# Reading a minibinder interface one change at a time

The target was a zinc ribbon domain-containing protein from Pseudomonadota.

Target sequence: MGSFVSFQCKFCRYEESSIGVGHGKTTSPFLALYRCQHCNTFGSTWIYENKIPRCSSCYDDALTLLPDDVRKVNCPKCGEPGVITPKEGSWE

Starting minibinder: GSMLRRIRRAARSDRAADRLFDEVYRELKRGGEATLERVVRQFARAARRVSKDTADVVAGLLTMMHRSSSGPEAVRFMRKDFRKAVRTIAD

A model of the two together, with the target as the first chain:
Amino acid sequence: MGSFVSFQCKFCRYEESSIGVGHGKTTSPFLALYRCQHCNTFGSTWIYENKIPRCSSCYDDALTLLPDDVRKVNCPKCGEPGVITPKEGSWE
Amino acid sequence: GSMLRRIRRAARSDRAADRLFDEVYRELKRGGEATLERVVRQFARAARRVSKDTADVVAGLLTMMHRSSSGPEAVRFMRKDFRKAVRTIAD
Repeated sequence: MGSFVSFQCKFCRYEESSIGVGHGKTTSPFLALYRCQHCNTFGSTWIYENKIPRCSSCYDDALTLLPDDVRKVNCPKCGEPGVITPKEGSWE
Repeated sequence: GSMLRRIRRAARSDRAADRLFDEVYRELKRGGEATLERVVRQFARAARRVSKDTADVVAGLLTMMHRSSSGPEAVRFMRKDFRKAVRTIAD
């Protein structure tokens, strides 16, 4: 079952209210959490075997993939410490 | 194709994107695997104009829309990603 996370920066106005992550009913494709180095956003993108993942917002491939269970992070816009928060709900 | 024209219209505003989302989501929830395959093919044809990778991302989203429960968090995520997808394809 897939899950959802969110992020809200305490220092600037940047937020992401709902990001789907993980595996649904199938092992491929799945949603990987990332930080985009081009547009400086958190998001998730579909991972296919032997395909380069791309930002779901700007479609650049300069991504840093993050563990699904990561919590302590720096805000991608302002750099200050923040937390990725799990949300209720699931997807398949 | 006619799907590209629908997508370009949807990209004009969030409200237009949400209308197309609702239509596609309803169709995918009613249909089976054949419906999913047809809808994926229509969107992929439009998305491949941008890139092959764009078509793959869109296919993942449509598959999620077809398979996922209707919980509010899932709908919120899918709607947000759908808006981004139509804007990307229309650009």

All structures and binding effects described here were predicted by computation, and none was measured.

## Step 1: T54L

T54, on binder helix 4, rested against target Y59. Changing it to leucine raised computed binding, and this became the working design. L54 kept the contact and added a backbone hydrogen bond to Y59. A larger nonpolar side chain probably suited the tyrosine ring better.

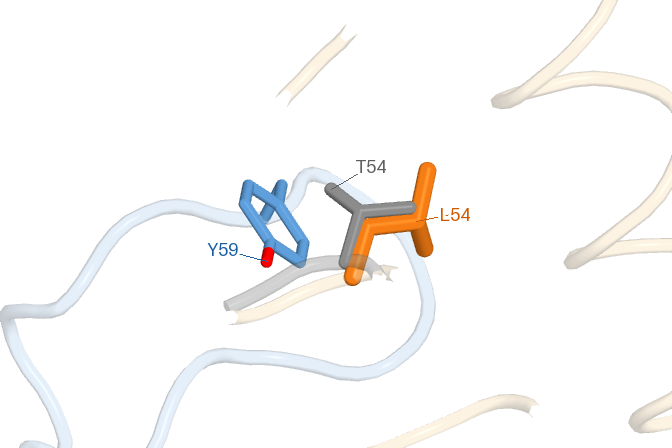
T54L beside target Y59, with the old side chain in gray, the new one in orange and the target in blue. In every panel, a dashed line is a polar contact in that particular model; only those that persist from model to model count as bonds in the text.

## Step 2: L54E

The same leucine, lying against target Y59, was changed to glutamate. The variant ranked far lower. E54 made no lasting target contact, and the salt bridges from binder D53 to target R54 and binder D56 to target K51 disappeared. A carboxylate was likely a poor partner for the aromatic ring.

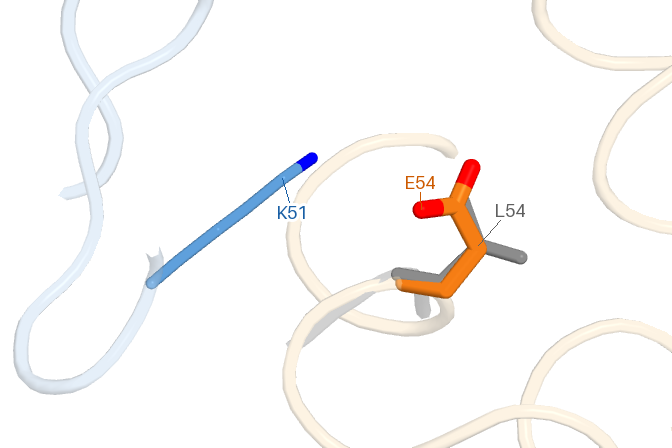
L54E, shown with target K51.

## Step 3: F77R

F77, on binder helix 5, nestled among target F4, S18, I19, G20 and L31. With arginine there, computed binding fell sharply. R77 still touched target I19 and formed a salt bridge with target E16, but the binder shifted and its D56 lost hold of target Y48. The new charge pair apparently could not replace a ring covering a largely hydrophobic patch.

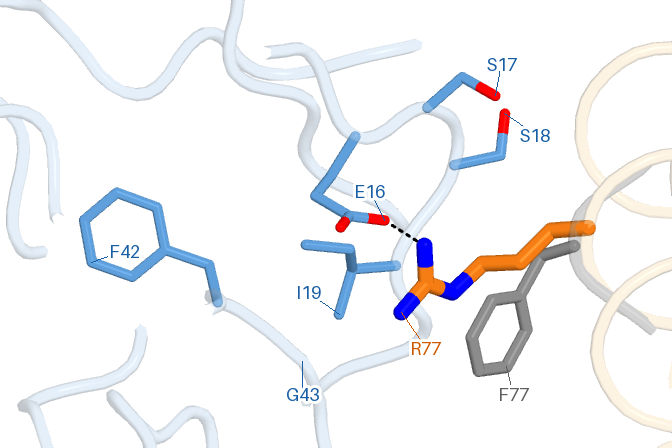
F77R near target E16, S17, S18 and I19.

## Step 4: V57N + A74M + F77L

On binder helix 4, V57 only brushed target T45 and W46. On helix 5, A74 touched target F4, and F77 covered the patch around it. Changing all three ranked far lower, and no reliable binding arrangement emerged. Losing the ring or crowding position 74 could have been responsible, but the effects could not be separated.

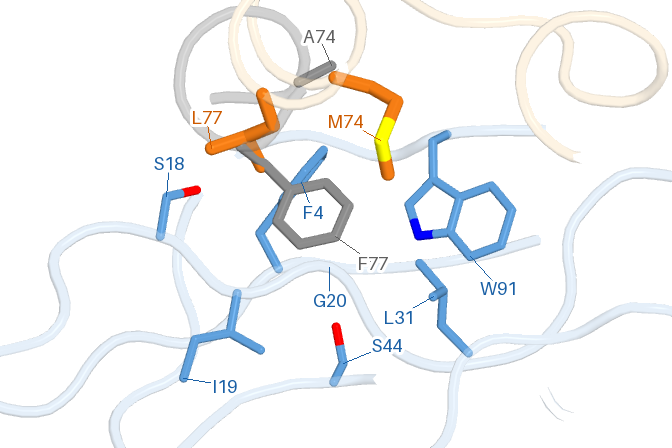
F77L and A74M with target F4, I19, L31 and W91.

## Step 5: S51L + G60M + S69I

The binder loop residues S51 and S69 grazed target Y59 and E92, respectively, while G60 on helix 4 made a backbone hydrogen bond to target Y48. With all three larger and hydrophobic, computed binding went far down. The binder could not be placed with confidence, so no contacts were available to explain the drop.

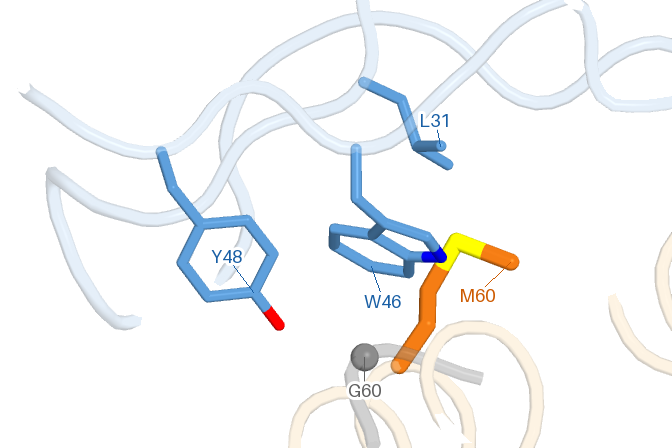
G60M with target L31, W46 and Y48.

## Step 6: F77S

Serine replaced the binder phenylalanine that sat against target F4, I19 and L31. This ranked far below the working design and gave no dependable pose. A small polar side chain presumably left the hydrophobic patch uncovered, consistent with the loss of packing in step 3.

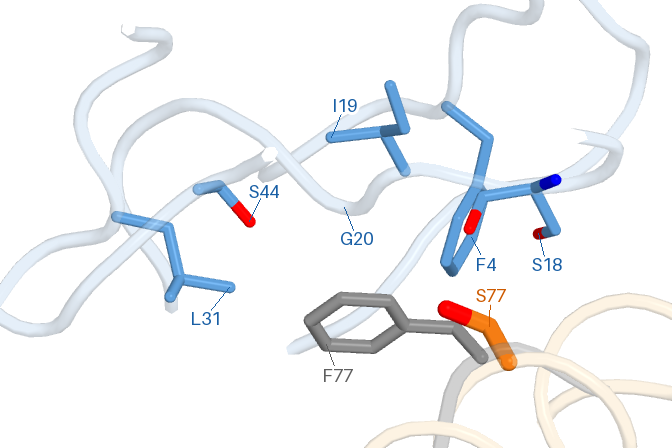
F77S among target F4, S18, I19, G20 and L31.

## Step 7: G60V + L61Y + K84S

Binder G60 bonded to target Y48, its neighbor L61 lightly touched target W46, and K84 on helix 5 hydrogen-bonded to target S57. The combined change brought a steep fall in computed binding and left the binder's placement uncertain. A branched valine beside a bulky tyrosine may have crowded the interface, though K84S could also have contributed.

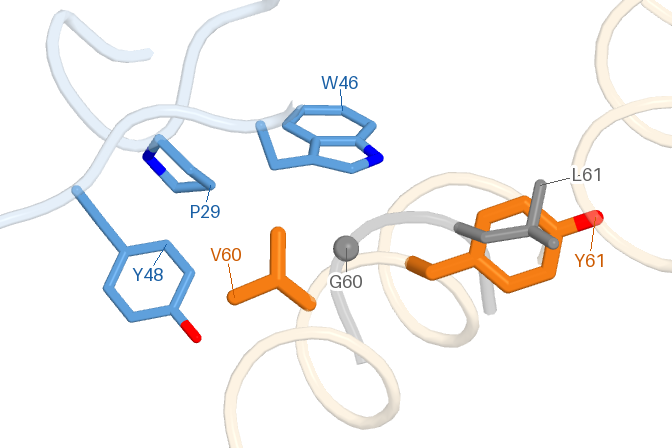
G60V and L61Y near target P29, W46 and Y48.

## Step 8: A74I

Binder A74, whose methyl group met target F4, became isoleucine. The result ranked much lower. I74 touched target W91 instead, and the binder moved, losing the contact between its M64 and target F4 and the backbone hydrogen bond between its E73 and target S18. There seemed to be too little room for a larger side chain.

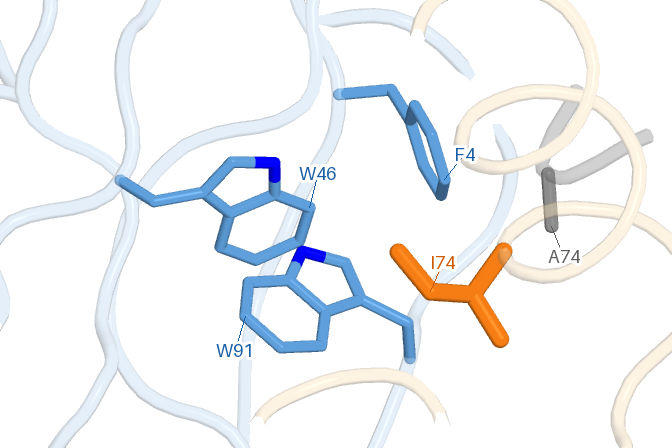
A74I with target F4, W46 and W91.

## Step 9: L20W + D56L + G60E

L20, on binder helix 2, had no stable target contact. On helix 4, D56 and G60 both made backbone hydrogen bonds to target Y48, and D56 also paired with target K51. Computed binding went down with these changes.

W20 stayed off the target, L56 kept target Y48 but lost the salt bridge, and E60 lay against target P29 and W46. Binder L54 also lost its packing with target Y59. These losses plausibly mattered, but no one change could be blamed.

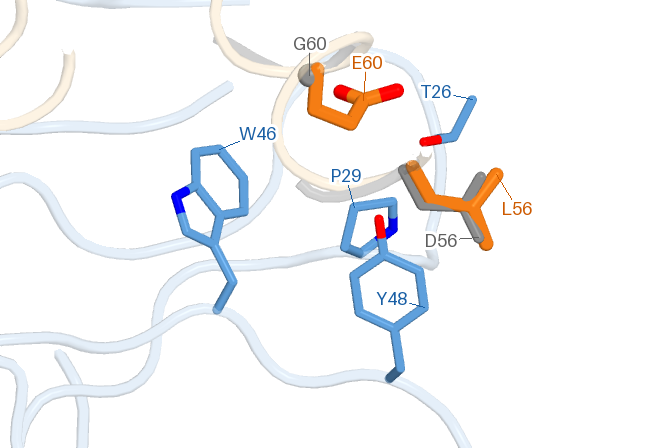
G60E and D56L with target T26, P29, W46 and Y48.

## Step 10: K80L

K80, on binder helix 5, formed a salt bridge with target E16 and a hydrogen bond to the backbone of target S18. Leucine in its place ranked far lower, with no convincing bound pose. Its side chain could make neither interaction, which suggested that the lysine's charged tip helped hold the helix in position.

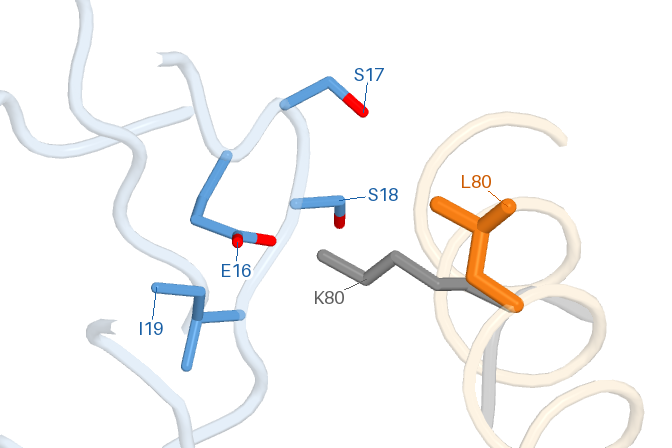
K80L beside target E16, S17, S18 and I19.

## Step 11: E73M

Binder E73, also on helix 5, touched target F4, made a backbone hydrogen bond to target S18 and paired with target K87. Changing it to methionine cut computed binding heavily. M73 lay against target F4 and W91 but made neither polar interaction. Nonpolar contact alone was apparently not enough here.

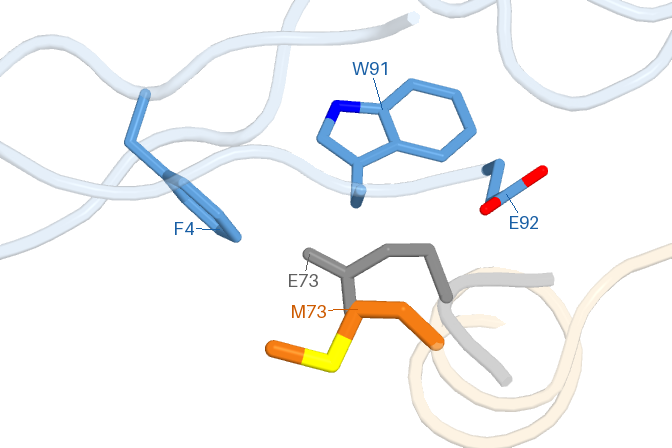
E73M with target F4, W91 and E92.

## Step 12: G60N

Asparagine replaced binder G60, whose backbone bonded to target Y48. The ranking hardly moved, and the working design kept its glycine. N60 touched target W46 and hydrogen-bonded to Y48, while packing was lost between binder L54 and target Y59 and between binder D56 and target K51. Gains and losses may have cancelled.

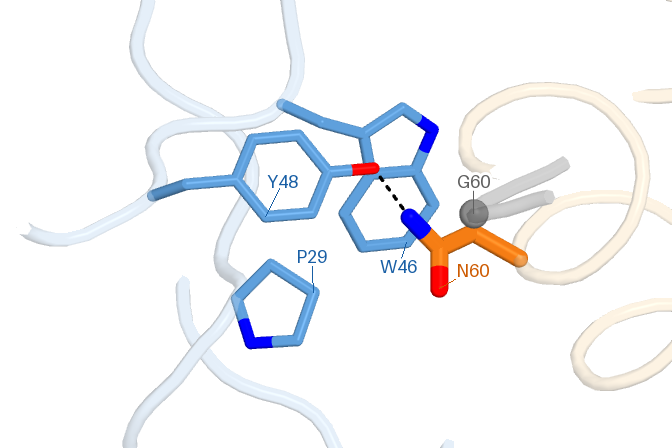
G60N near target P29, W46 and Y48.

## Step 13: R67S + E73N + K84F

R67, on binder helix 4, skimmed target K25, T26 and E92. Binder E73 engaged target F4, S18 and K87, and binder K84 bonded to target S57. Computed binding was essentially unchanged after all three were replaced, and none of the changes was kept.

S67 made no steady contact. N73 retained target F4 and S18, trading the salt bridge for a hydrogen bond to the backbone of target E88. F84 spread across target S56, S57, C58 and Y59. A neutral polar residue might therefore serve at position 73, unless the other changes masked its cost.

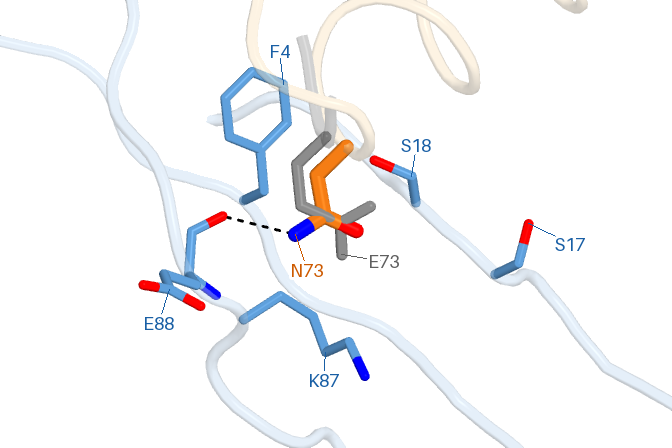
E73N with target F4, S18, K87 and E88.

## Step 14: A74K

Lysine took the place of binder A74, next to target F4. The variant dropped far down the ranking, and its position on the target was unresolved. As with isoleucine, size was the likely problem, perhaps worsened by a charge beside a hydrophobic surface.

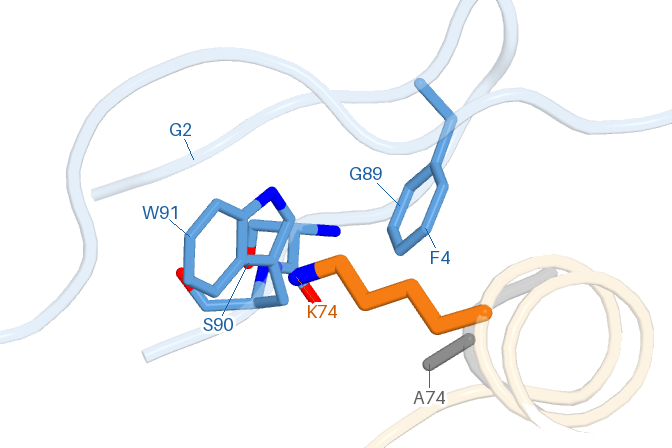
A74K near target F4, S90 and W91.

## Step 15: D53E + L61V + E73D

Binder D53, on helix 4, paired with target R54 and contacted target Y59. Binder L61 grazed target W46, and binder E73 paired with target K87. These three conservative changes sent computed binding far down.

Both salt bridges survived and V61 still brushed target W46, but E53 lost target Y59 and binder D56 lost target Y48. Side-chain length may have mattered as well as charge, although no single change was isolated.

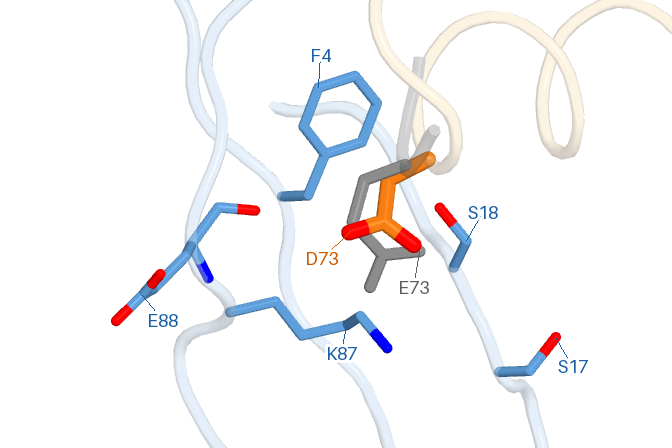
E73D with target F4, S18, K87 and E88.

## Step 16: L61R

Binder L61, in only marginal contact with target W46, became arginine. This ranked lower. R61 hydrogen-bonded to the backbone of target S56, but binder D56 and M64 lost their packing against target Y48 and F4, respectively. Accommodating the long, charged side chain may have disturbed the seating of helix 4.

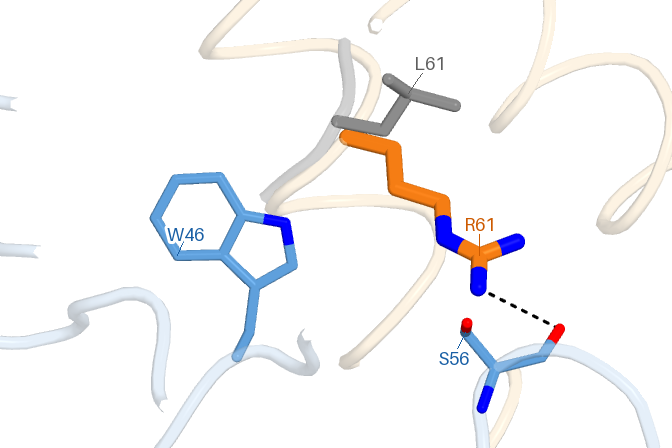
L61R with target W46 and S56.

## Step 17: K80R

Arginine replaced binder K80, the partner of target E16 and the S18 backbone. Computed binding declined. R80 kept both interactions and added a hydrogen bond to target S17, so its own contacts did not explain the result. One possible cost was that binder R76 now sat near the like-charged target K87.

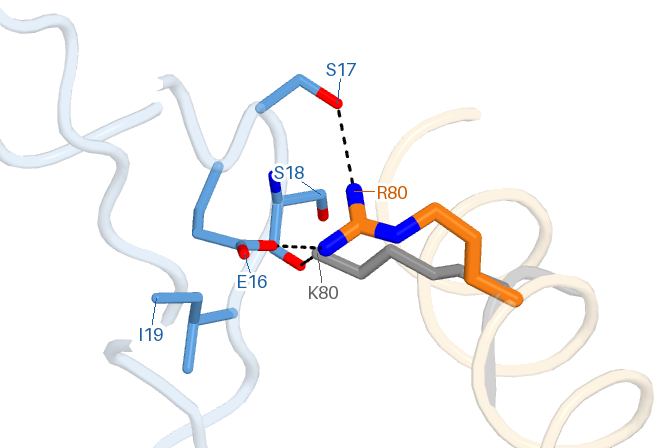
K80R beside target E16, S17, S18 and I19.

## Step 18: G60A

Binder G60, with its backbone bond to target Y48, was changed to alanine. The variant ranked far higher and became the working design, now carrying T54L + G60A.

A60 settled against target W46 in place of that bond, binder V57 closed in on the same tryptophan, and binder D53 switched its salt bridge from target R54 to K51. A methyl group probably fitted against the ring more comfortably than asparagine had, and alanine's preference for helices may have helped.

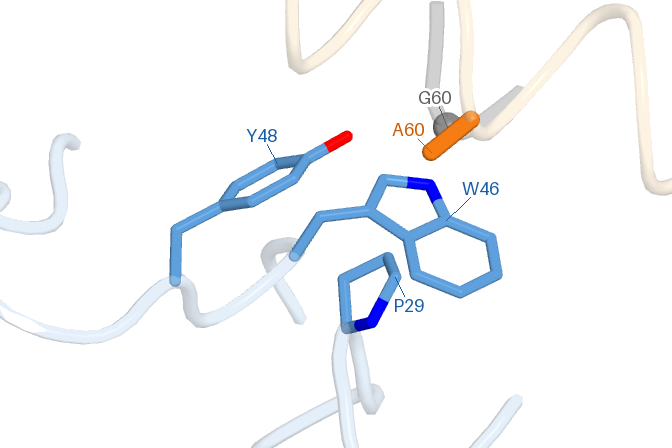
G60A near target P29, W46 and Y48.

## Step 19: V57D + A60G + T88L

Binder V57 and A60 both leaned on target W46, and T88 on helix 5 touched target Y59. With these changes, including the return to glycine, computed binding went up, and the variant became the working design.

D57 formed a salt bridge with target K51 and a hydrogen bond to target Y59. G60 regained its bond to target Y48, and L88 lay against Y59. Binder D53 returned to target R54 and bonded to the backbone of target I52, while binder D56 lost its salt bridge. Since alanine alone had outranked glycine, V57D, T88L or both likely supplied the gain, though none of the changes was tested separately in this setting.

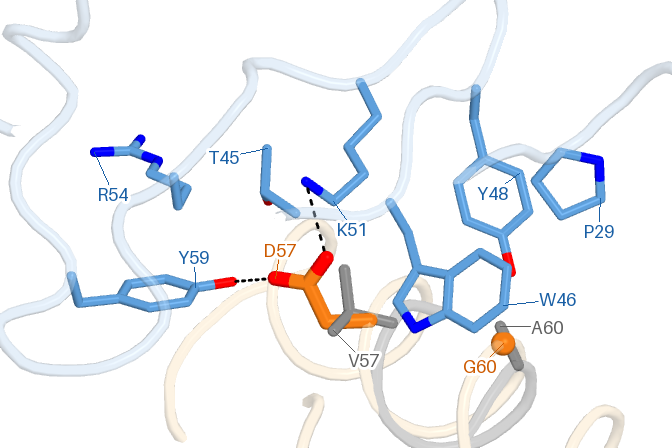
V57D and A60G with target W46, Y48, K51, R54 and Y59.

## The resulting design

The best design overall came from step 19. It differed from the start by T54L + V57D + T88L, ranked far higher than the start and had a confidently predicted interface.

Final sequence: GSMLRRIRRAARSDRAADRLFDEVYRELKRGGEATLERVVRQFARAARRVSKDLADDVAGLLTMMHRSSSGPEAVRFMRKDFRKAVRLIAD

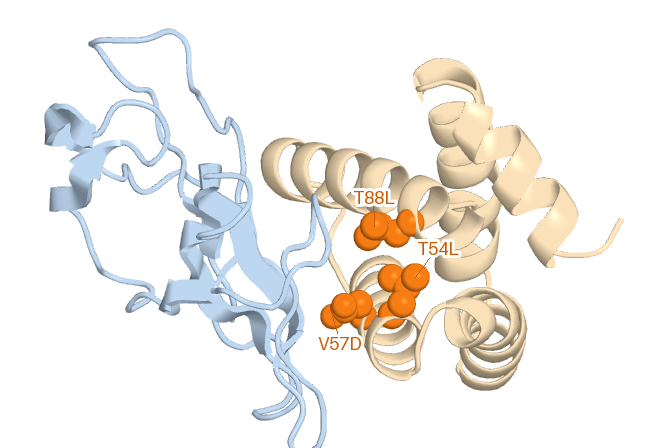
The whole final complex, with the target pale blue, the binder pale orange and side chains that differ from the start as orange spheres.

## What this target wants from a binder

On binder helix 5, the predictions favored phenylalanine at 77 over the target's F4, I19 and L31 patch, with a small alanine at 74. They preferred lysine at 80 for target E16, even over arginine. Position 73 did best with a polar residue near target S18 and K87: glutamate, or possibly asparagine.

On helix 4, they favored leucine at 54 against target Y59. The best design also set acidic residues at 53, 56 and 57 near target K51 and R54, and helix 5's L88 against Y59, though these were only varied in combinations. Binder M64 contacted target F4, W46 and W91 but was never varied. Position 60 did best when small: alanine won as a single change, while glycine served alongside D57 and L88.

The changes to avoid, by these predictions, were removing the ring at binder position 77, adding bulk at 74, putting a nonpolar side chain at 73 or 80, and introducing glutamate at 54 or arginine at 61.